Biochemist: The target is a bacterial TfoX N-terminal domain-containing protein.

Its sequence: MTSDERYAELVKAYLIQPGVSQEGRGFGASSLRVGGRIFAMLSSSGQFVVKLPGRRVKELIASGDGDRFDPRGGRPLKEWLALRDSSSQDWDALTREALEFVRSNSS

The starting minibinder: PFSLEREFRAFLREARRELRRRRRERRRRGLPARGMTEDEIDEFFVELDLLYGPLARRAGVTRAEFERTFRRALAAFLAA

Co-folded model of the target and the binder:
């Protein structure tokens, strides 16, 4: 199963959750959002990216499952994990963590 | 007709509108409202990455050309 196919299945599962949408600015409407904030997406390079607490990102780096997402080039983001293609992490489990994290940080 | 610069102006205009909305909400709650938070800066660049694929494909440009055009649009946007 490709990353696109896995992500499409996640989208189907999460769009039914309260407050979850795929609405975005302009052409960037592929991300999953809650309260207007992104919690999961596929990056422009096709990597699965989730917003997680810095502690969880560090754990997933240490286990070899990912790296900090670096859309700025040279300034990796502390709370955004880009999952490696070789990772065995459950995308659904990571997405649930991300949804909870972003929901709890909404004011 | 399609223009990469026009798409960046629309993105920047909408981002500013949203940041202003968030600042008004913070003020109503008596919270600090100046500038962009670190989290908002990070999300801004995450959102820009989401635009790369669709817009670069439509414009027929490389990543480097996309980024140069964005910097030019941002500079023009801030100067206006």
């Amino acid at each position: 199963m490709t990353s696109d196919e896995r992500y499409a299945e996640l989208v189907k599962a999460y769009l039914i959750q309260p407050g979850v949408s795929q609405e975005g600015r302009g052409f960037g409407a592929s991300s999953l959002r809650v309260g207007g904030r992104i919690f999961a997406m596929l990056s422009s390079s096709g990597q699965f990216v989730v917003k997680l607490p810095g502690r969880r990102v560090k754990e997933l780096i240490a286990s070899g499952d990912g790296d900090r997402f670096d859309p700025r080039g040279g300034r990796p983001l502390k709370e955004w994990l880009a999952l490696r293609d070789s990772s065995s992490q459950d995308w659904d489990a990571l997405t649930r963590e991300a949804l909870e994290f972003v929901r709890s940080n909404s004011s | 007709p399609f223009s990469l610069e026009r798409e960046f102006r629309a993105f920047l205009r909408e981002a500013r509108r949203e940041l202003r909305r968030r600042r008004r909400e913070r003020r109503r709650r008596g919270l600090p409202a100046r500038g962009m938070t670190e989290d908002e800066i990070d999300e801004f660049f995450v959102e820009l990455d989401l635009l790369y694929g669709p817009l670069a494909r439509r414009a027929g440009v490389t990543r480097a050309e996309f980024e140069r055009t964005f910097r030019r649009a941002l500079a023009a946007f801030l100067a206006a």

Structural biologist: All structures and binding effects here are computational predictions, not measurements.

Biochemist: The first candidate makes two swaps in binder helix 2, I41->A and F45->E. I41 has no steady partner, and F45 rests against target R72. In the model, does the pair tighten or loosen the complex?

Structural biologist: It tightens the modelled complex, so this becomes the current lead. E45 forms a salt bridge with target R72, A41 grazes target R75, and binder R63 gains a hydrogen bond to the backbone of target P71. An acid plausibly suits these arginines, but neither swap can take the credit alone.

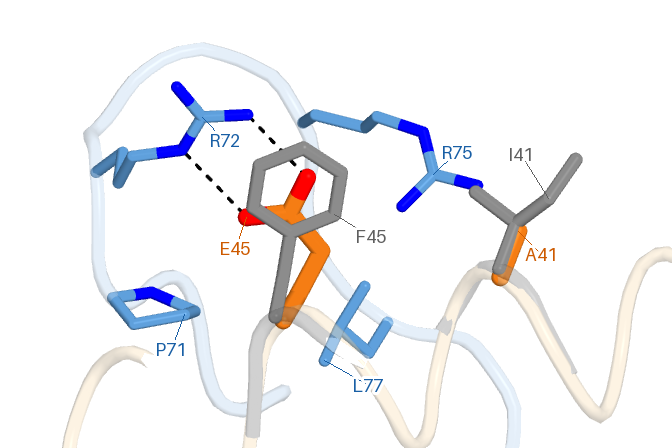
Binder swaps F45->E and I41->A near target P71, R72, R75 and L77, with old side chains gray, new ones orange and target residues blue. Throughout, dashed lines are the polar contacts of just the one model drawn; the text follows the consensus of the predictions, so the two can differ.

Biochemist: Next come V46->W and E47->D. V46 nestles against target M41, F69 and W80, while E47 touches target I38 and forms salt bridges with R25 and R33. What is the predicted verdict: tighter, looser or the same?

Structural biologist: Far looser, with no reliable placement of the binder, so there are no new contacts to interpret. Tryptophan may be too bulky for the valine's hydrophobic site, though the shorter acid could contribute.

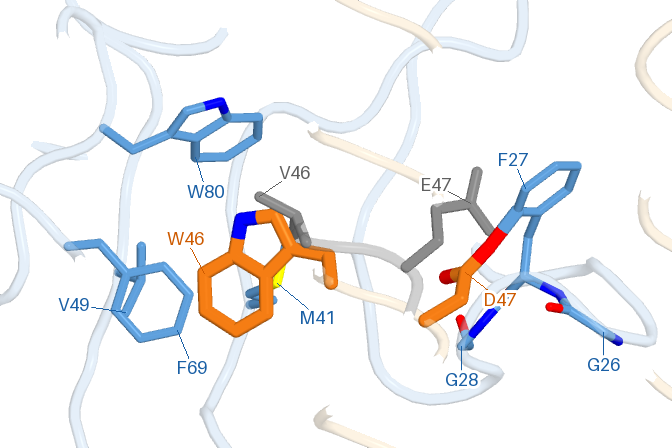
V46->W and E47->D, with target F27, M41, F69 and W80.

Biochemist: Consider R22->E, A41->M and E45->I. R22, in helix 1, lies against target R37 and near R25, both positive like itself. A41 grazes target R75, and E45 pairs with R72. Are these likely to strengthen binding?

Structural biologist: No, they probably weaken it. E22 finds no lasting partner, M41 still only brushes target R75, and I45 lies against target P71, R72, R75 and L77. Binder D39 also loses its salt bridge to target R37. The lost polar contacts may outweigh the added packing, but I cannot separate the swaps.

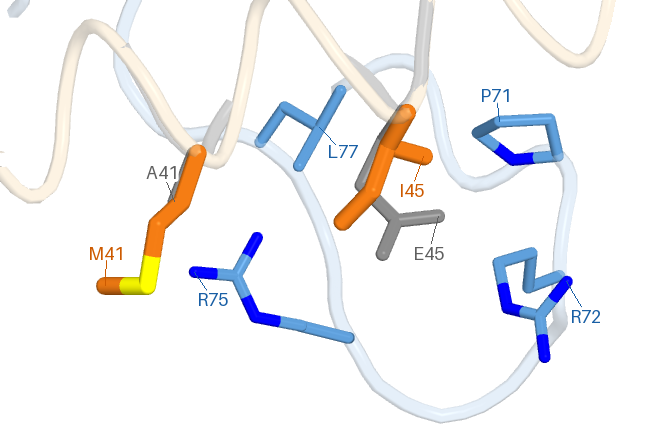
E45->I and A41->M beside target P71, R72, R75 and L77.

Biochemist: A15, in helix 1, skims target R25, and E47 pairs with target R25 and R33. Do A15->Q and E47->Q cost us any predicted binding?

Structural biologist: No cost; modelled binding holds, and the current lead stays. Q15 makes no consistent contact, while Q47 hydrogen-bonds to target R33 and keeps touching I38. The negative charge at binder position 47 looks dispensable.

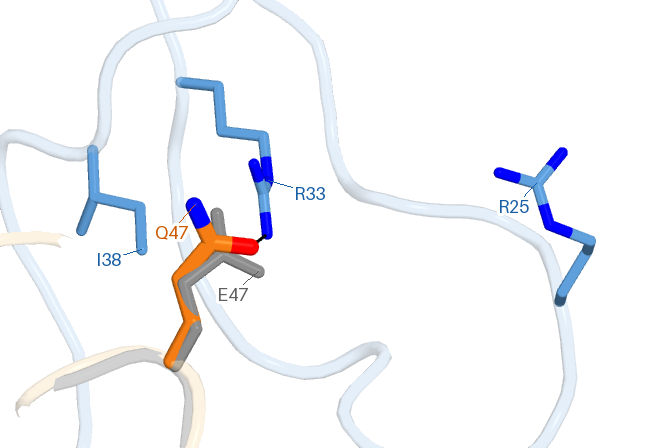
E47->Q with target R25, R33 and I38.

Biochemist: L50 sits against target M41, and L74, in helix 3, lightly touches target R72. Do L50->R and L74->F leave predicted binding unchanged?

Structural biologist: No, it goes down. R50 still reaches target M41 but brings a positive charge near target R33, and F74 has no regular contact. Binder E43 also loses its salt bridge with target R37. I suspect the charge beside a hydrophobic patch, although this pair cannot establish that.

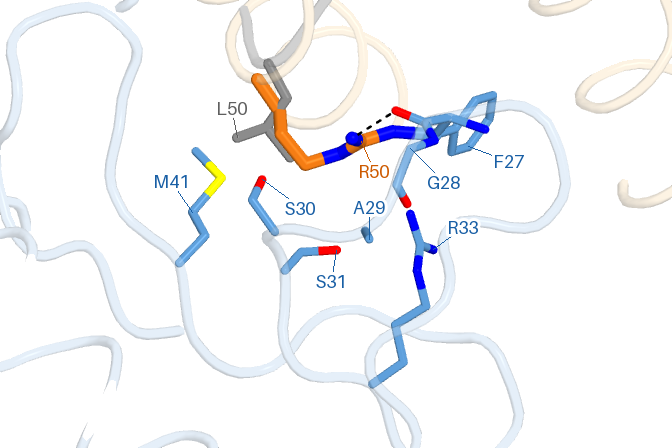
L50->R near target S31, R33 and M41.

Biochemist: Now E18->A and E45->K. E18 leans on target R25, and E45 has its salt bridge to target R72. Does the modelled complex tighten or loosen?

Structural biologist: Neither; it is essentially unchanged, so we keep the current lead. A18 loses contact, and K45 only brushes target P71 and L77. Binder E67 now pairs with target R72, which may compensate. Evidently an acid at position 45 is not essential in the model.

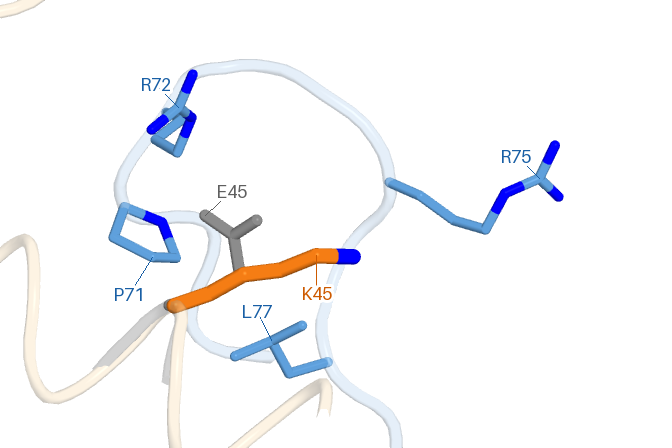
E45->K among target P71, R72, R75 and L77.

Biochemist: D49 hydrogen-bonds to target S44, including its backbone, and touches F69 and P71. R63, in helix 3, hydrogen-bonds to target S44 and the P71 backbone. What is the computed verdict on D49->M with R63->N?

Structural biologist: Much looser. M49 lies against target P71 and R72, and N63 makes no stable contact. Methionine cannot reproduce aspartate's hydrogen bonds, and asparagine has less reach than arginine. Losing this polar network around target S44 is the likely cause, though each swap's share is unknown.

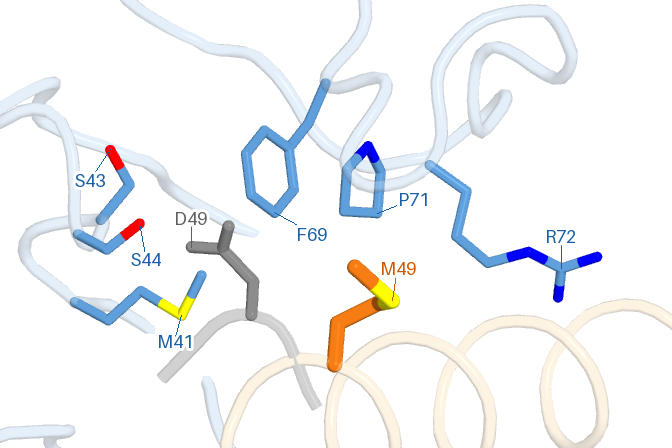
D49->M with target S44, F69, P71 and R72.

Biochemist: Take V46->K, D49->Y and L50->M, all in helix 2. V46 contacts target M41, F69 and W80, D49 bonds to target S44, and L50 touches target M41. Is stronger binding likely?

Structural biologist: No, it is predicted to be far weaker, and the binder docks differently. K46 touches target L77 and hydrogen-bonds to the R75 backbone, Y49 has no steady partner, and M50 takes over target M41, F69 and W80. Lysine is probably unwelcome on that hydrophobic patch, and the aspartate's hydrogen bonds are gone too.

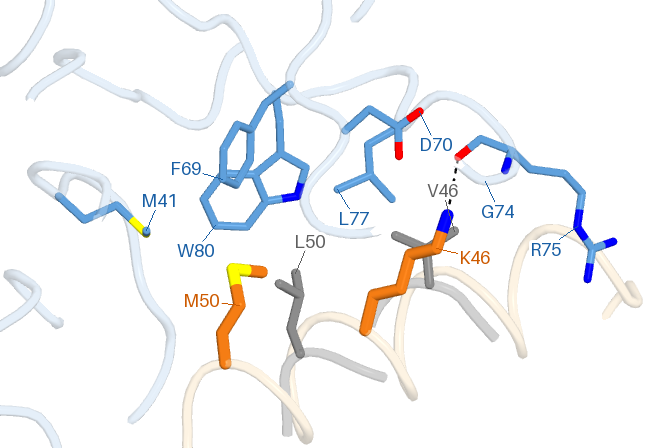
V46->K and L50->M, with the old binder laid onto the new pose, near target M41, F69, R75, L77 and W80.

Biochemist: What about E45->D and L50->H? E45 pairs with target R72, and L50 rests on target M41. Is there a cost in modelled binding?

Structural biologist: Yes, predicted binding drops. D45 forms salt bridges with target R72 and R75. H50 leaves target M41 for G28, S30 and S31, hydrogen-bonding to the backbone of those serines. The new polar contacts may not repay the lost hydrophobic one, although histidine is not the only change.

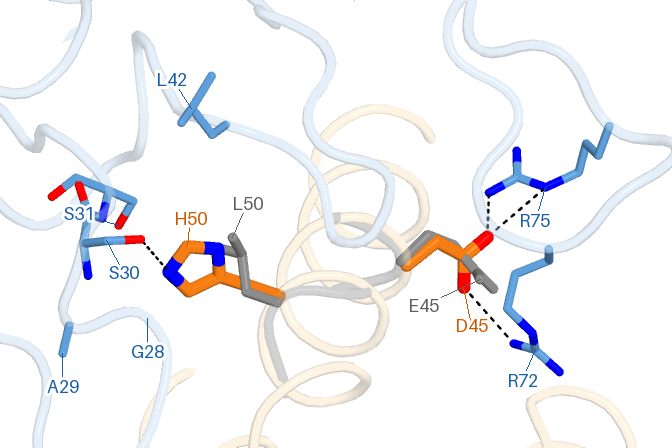
L50->H and E45->D with target G28, S30, S31, R72 and R75.

Biochemist: This candidate combines E7->L, A15->D and E47->Q. In helix 1, E7 touches target F27 and A15 skims R25. E47 contacts target R25, R33 and I38. Is predicted binding unchanged?

Structural biologist: No, it falls sharply. L7 still touches target F27, D15 has no lasting contact, and Q47 only grazes target R33 and I38. Since E47->Q is tolerated alongside A15->Q, suspicion falls on the helix 1 swaps or the combination. The contacts don't explain so large a loss.

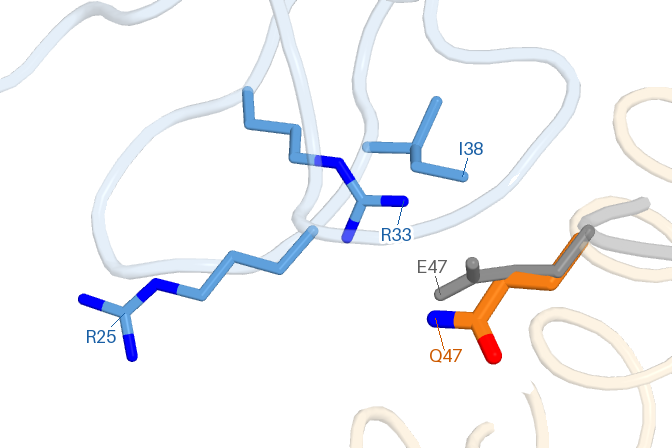
E47->Q beside target R25, R33 and I38.

Biochemist: Suppose we make E47->H alone, replacing the glutamate that pairs with target R25 and R33 and touches I38. Does that tighten or loosen the modelled complex?

Structural biologist: Neither, so the current lead stands. H47 keeps the contact with target I38 and gives up the salt bridges. With no other swap involved, this is cleaner evidence that they bring little net benefit.

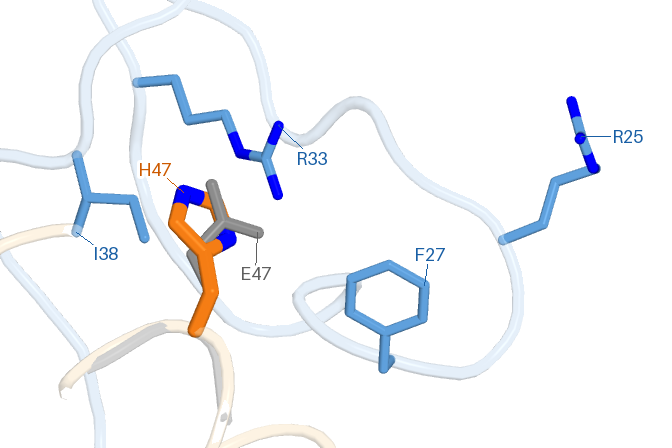
E47->H with target R25, F27, R33 and I38.

Biochemist: And L50->R by itself, replacing the leucine against target M41? Is the prediction tighter, looser or the same?

Structural biologist: Looser. R50 touches target S31 and M41, with its charge again near target R33, and binder E43 loses a hydrogen bond to the target I38 backbone. This swap is enough to lower predicted binding, probably because a long, charged side chain suits the spot less well than leucine.

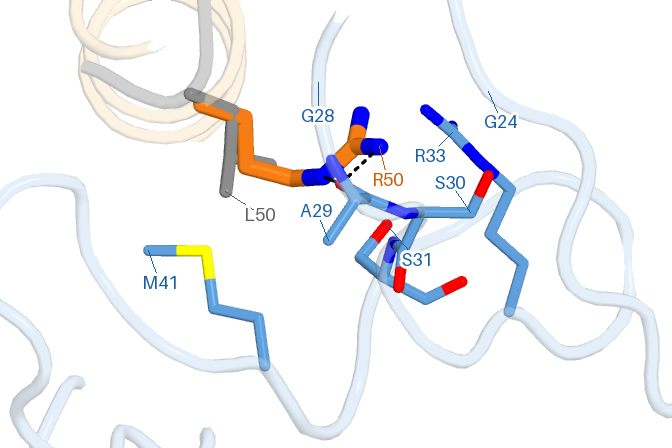
L50->R near target S30, S31, R33 and M41.

Biochemist: E47->R reverses the charge of the residue that pairs with target R25 and R33 and touches I38. Is that likely to strengthen binding?

Structural biologist: Yes, the model favors it, and it becomes the current lead. R47 keeps touching target I38 and hydrogen-bonds to the backbone of target G36, despite the like charge of R33 nearby. Binder R22 also bonds to that glycine's backbone, and binder E67 pairs with target R72. Arginine's reach may supply a backbone bond that glutamate, glutamine and histidine do not make here.

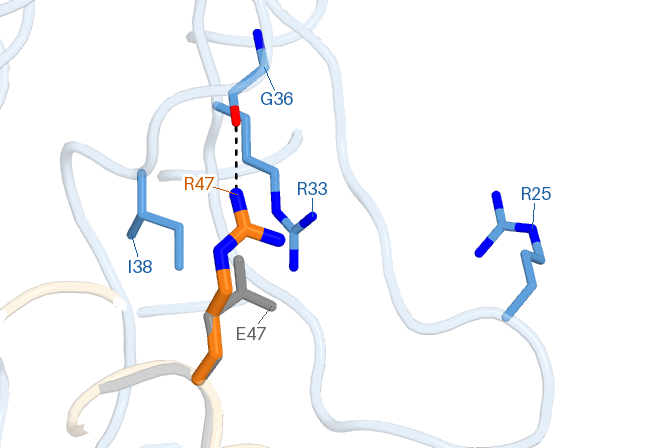
E47->R with target R25, R33, G36 and I38.

Biochemist: A56, in helix 2, has no consistent target contact. Does A56->R cost anything in the prediction?

Structural biologist: No cost, but no clear gain in modelled binding, so it is not kept. R56 hydrogen-bonds to the backbone of target S44, while binder E38 loses a salt bridge to target K78. The new bond may be too exposed to add much.

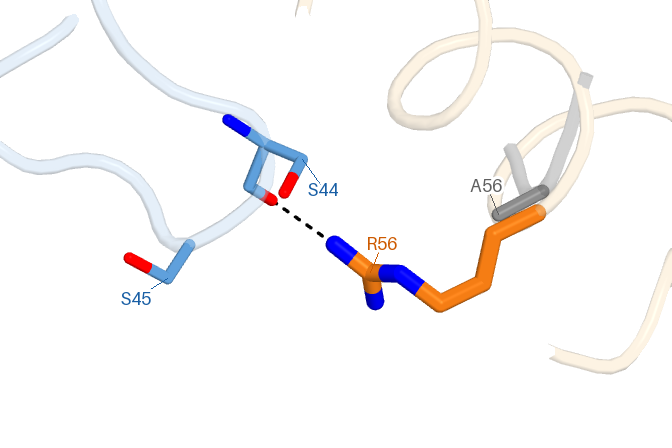
A56->R next to target S44 and S45.

Biochemist: Now R23->A, P54->Y and A56->R together. R23, in helix 1, and A56 have no regular partners, while P54, in helix 2, rests against target G28 and A29. Does predicted binding stay unchanged?

Structural biologist: No, it goes up, and all three swaps enter the current lead. Y54 lies against target G26 and F27, R56 bonds to the target S44 backbone, and A23 makes no steady contact. With A56->R neutral alone, tyrosine is the likeliest contributor: it offers an aromatic surface to that phenylalanine, and removing proline may steady the helix. It is not isolated, however.

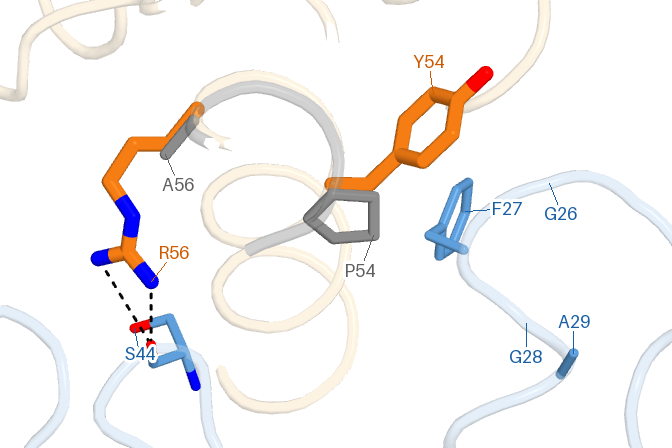
P54->Y and A56->R with target G26, F27, G28, A29 and S44.

Biochemist: Binder F11 touches target F27, L50 touches target M41, and Y52 touches target S44. In the model, do F11->I, L50->F and Y52->F tighten or loosen the complex?

Structural biologist: They loosen the modelled complex greatly. I11 contacts target R25 instead of F27, F50 moves from target M41 to S30, and F52 only skims target S44. Disrupted hydrophobic packing is a plausible cause. Phenylalanine is nonpolar, so shape may matter at position 50 too, but the blame cannot be assigned to one swap.

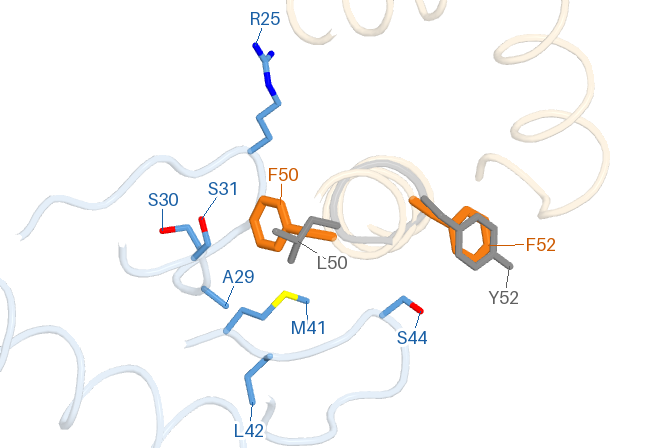
L50->F and Y52->F near target S30, M41 and S44.

Biochemist: R56 hydrogen-bonds to the backbone of target S44. What is the predicted verdict on R56->L?

Structural biologist: About the same, so the current lead keeps R56. L56 has no stable target contact, which supports the view that this hydrogen bond is optional.

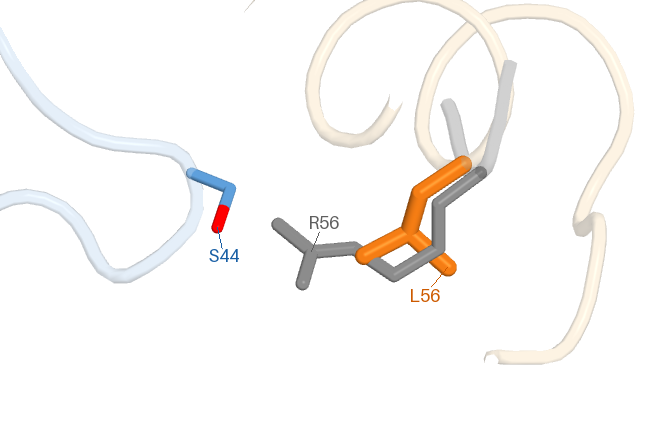
R56->L beside target S44.

Biochemist: Which design comes out best overall?

Structural biologist: The one carrying R23->A, I41->A, F45->E, E47->R, P54->Y and A56->R. It is predicted to bind far better than the start, with a confidently modelled interface.

Its sequence: PFSLEREFRAFLREARRELRRRARERRRRGLPARGMTEDEADEFEVRLDLLYGYLRRRAGVTRAEFERTFRRALAAFLAA

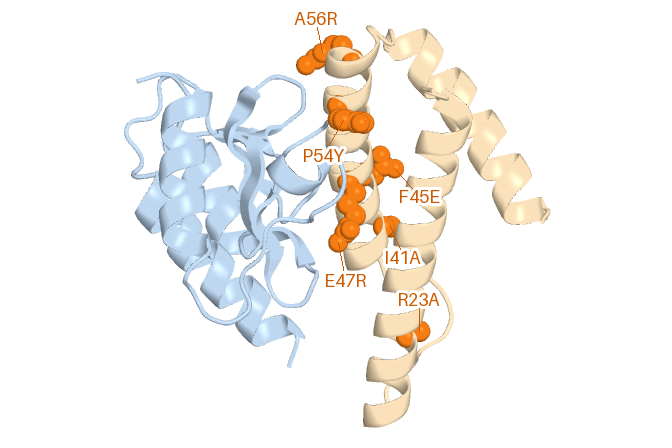
The whole final complex, with the target pale blue, the binder pale orange and side chains that differ from the start as orange spheres.

Biochemist: So what does this target want from a binder?

Structural biologist: The predictions favor an interface centered on binder helix 2. Keep a compact hydrophobic residue, V46, against target M41, F69 and W80, with L50 alongside on M41. Keep D49 hydrogen-bonded to target S44. Every candidate altering one of these positions loses predicted binding, though only L50->R is tested alone.

Around that core, the predictions favor arginine at binder position 47, reaching the target G36 backbone, and probably aromatics at 11 and 54 against target F27. Binder acids D39, D42, E45 and E67 complement target K51, R75 and R72, although position 45 has some latitude. Position 56 tolerates alanine, arginine or leucine.

Avoid arginine at binder position 50, and be wary of bulk or charge at 46, other replacements for L50, or losing the hydrogen bonds to target S44. Nor should charge pairing alone guide a design: at position 47, the model prefers an arginine near target R33 to the glutamate that forms a salt bridge with it.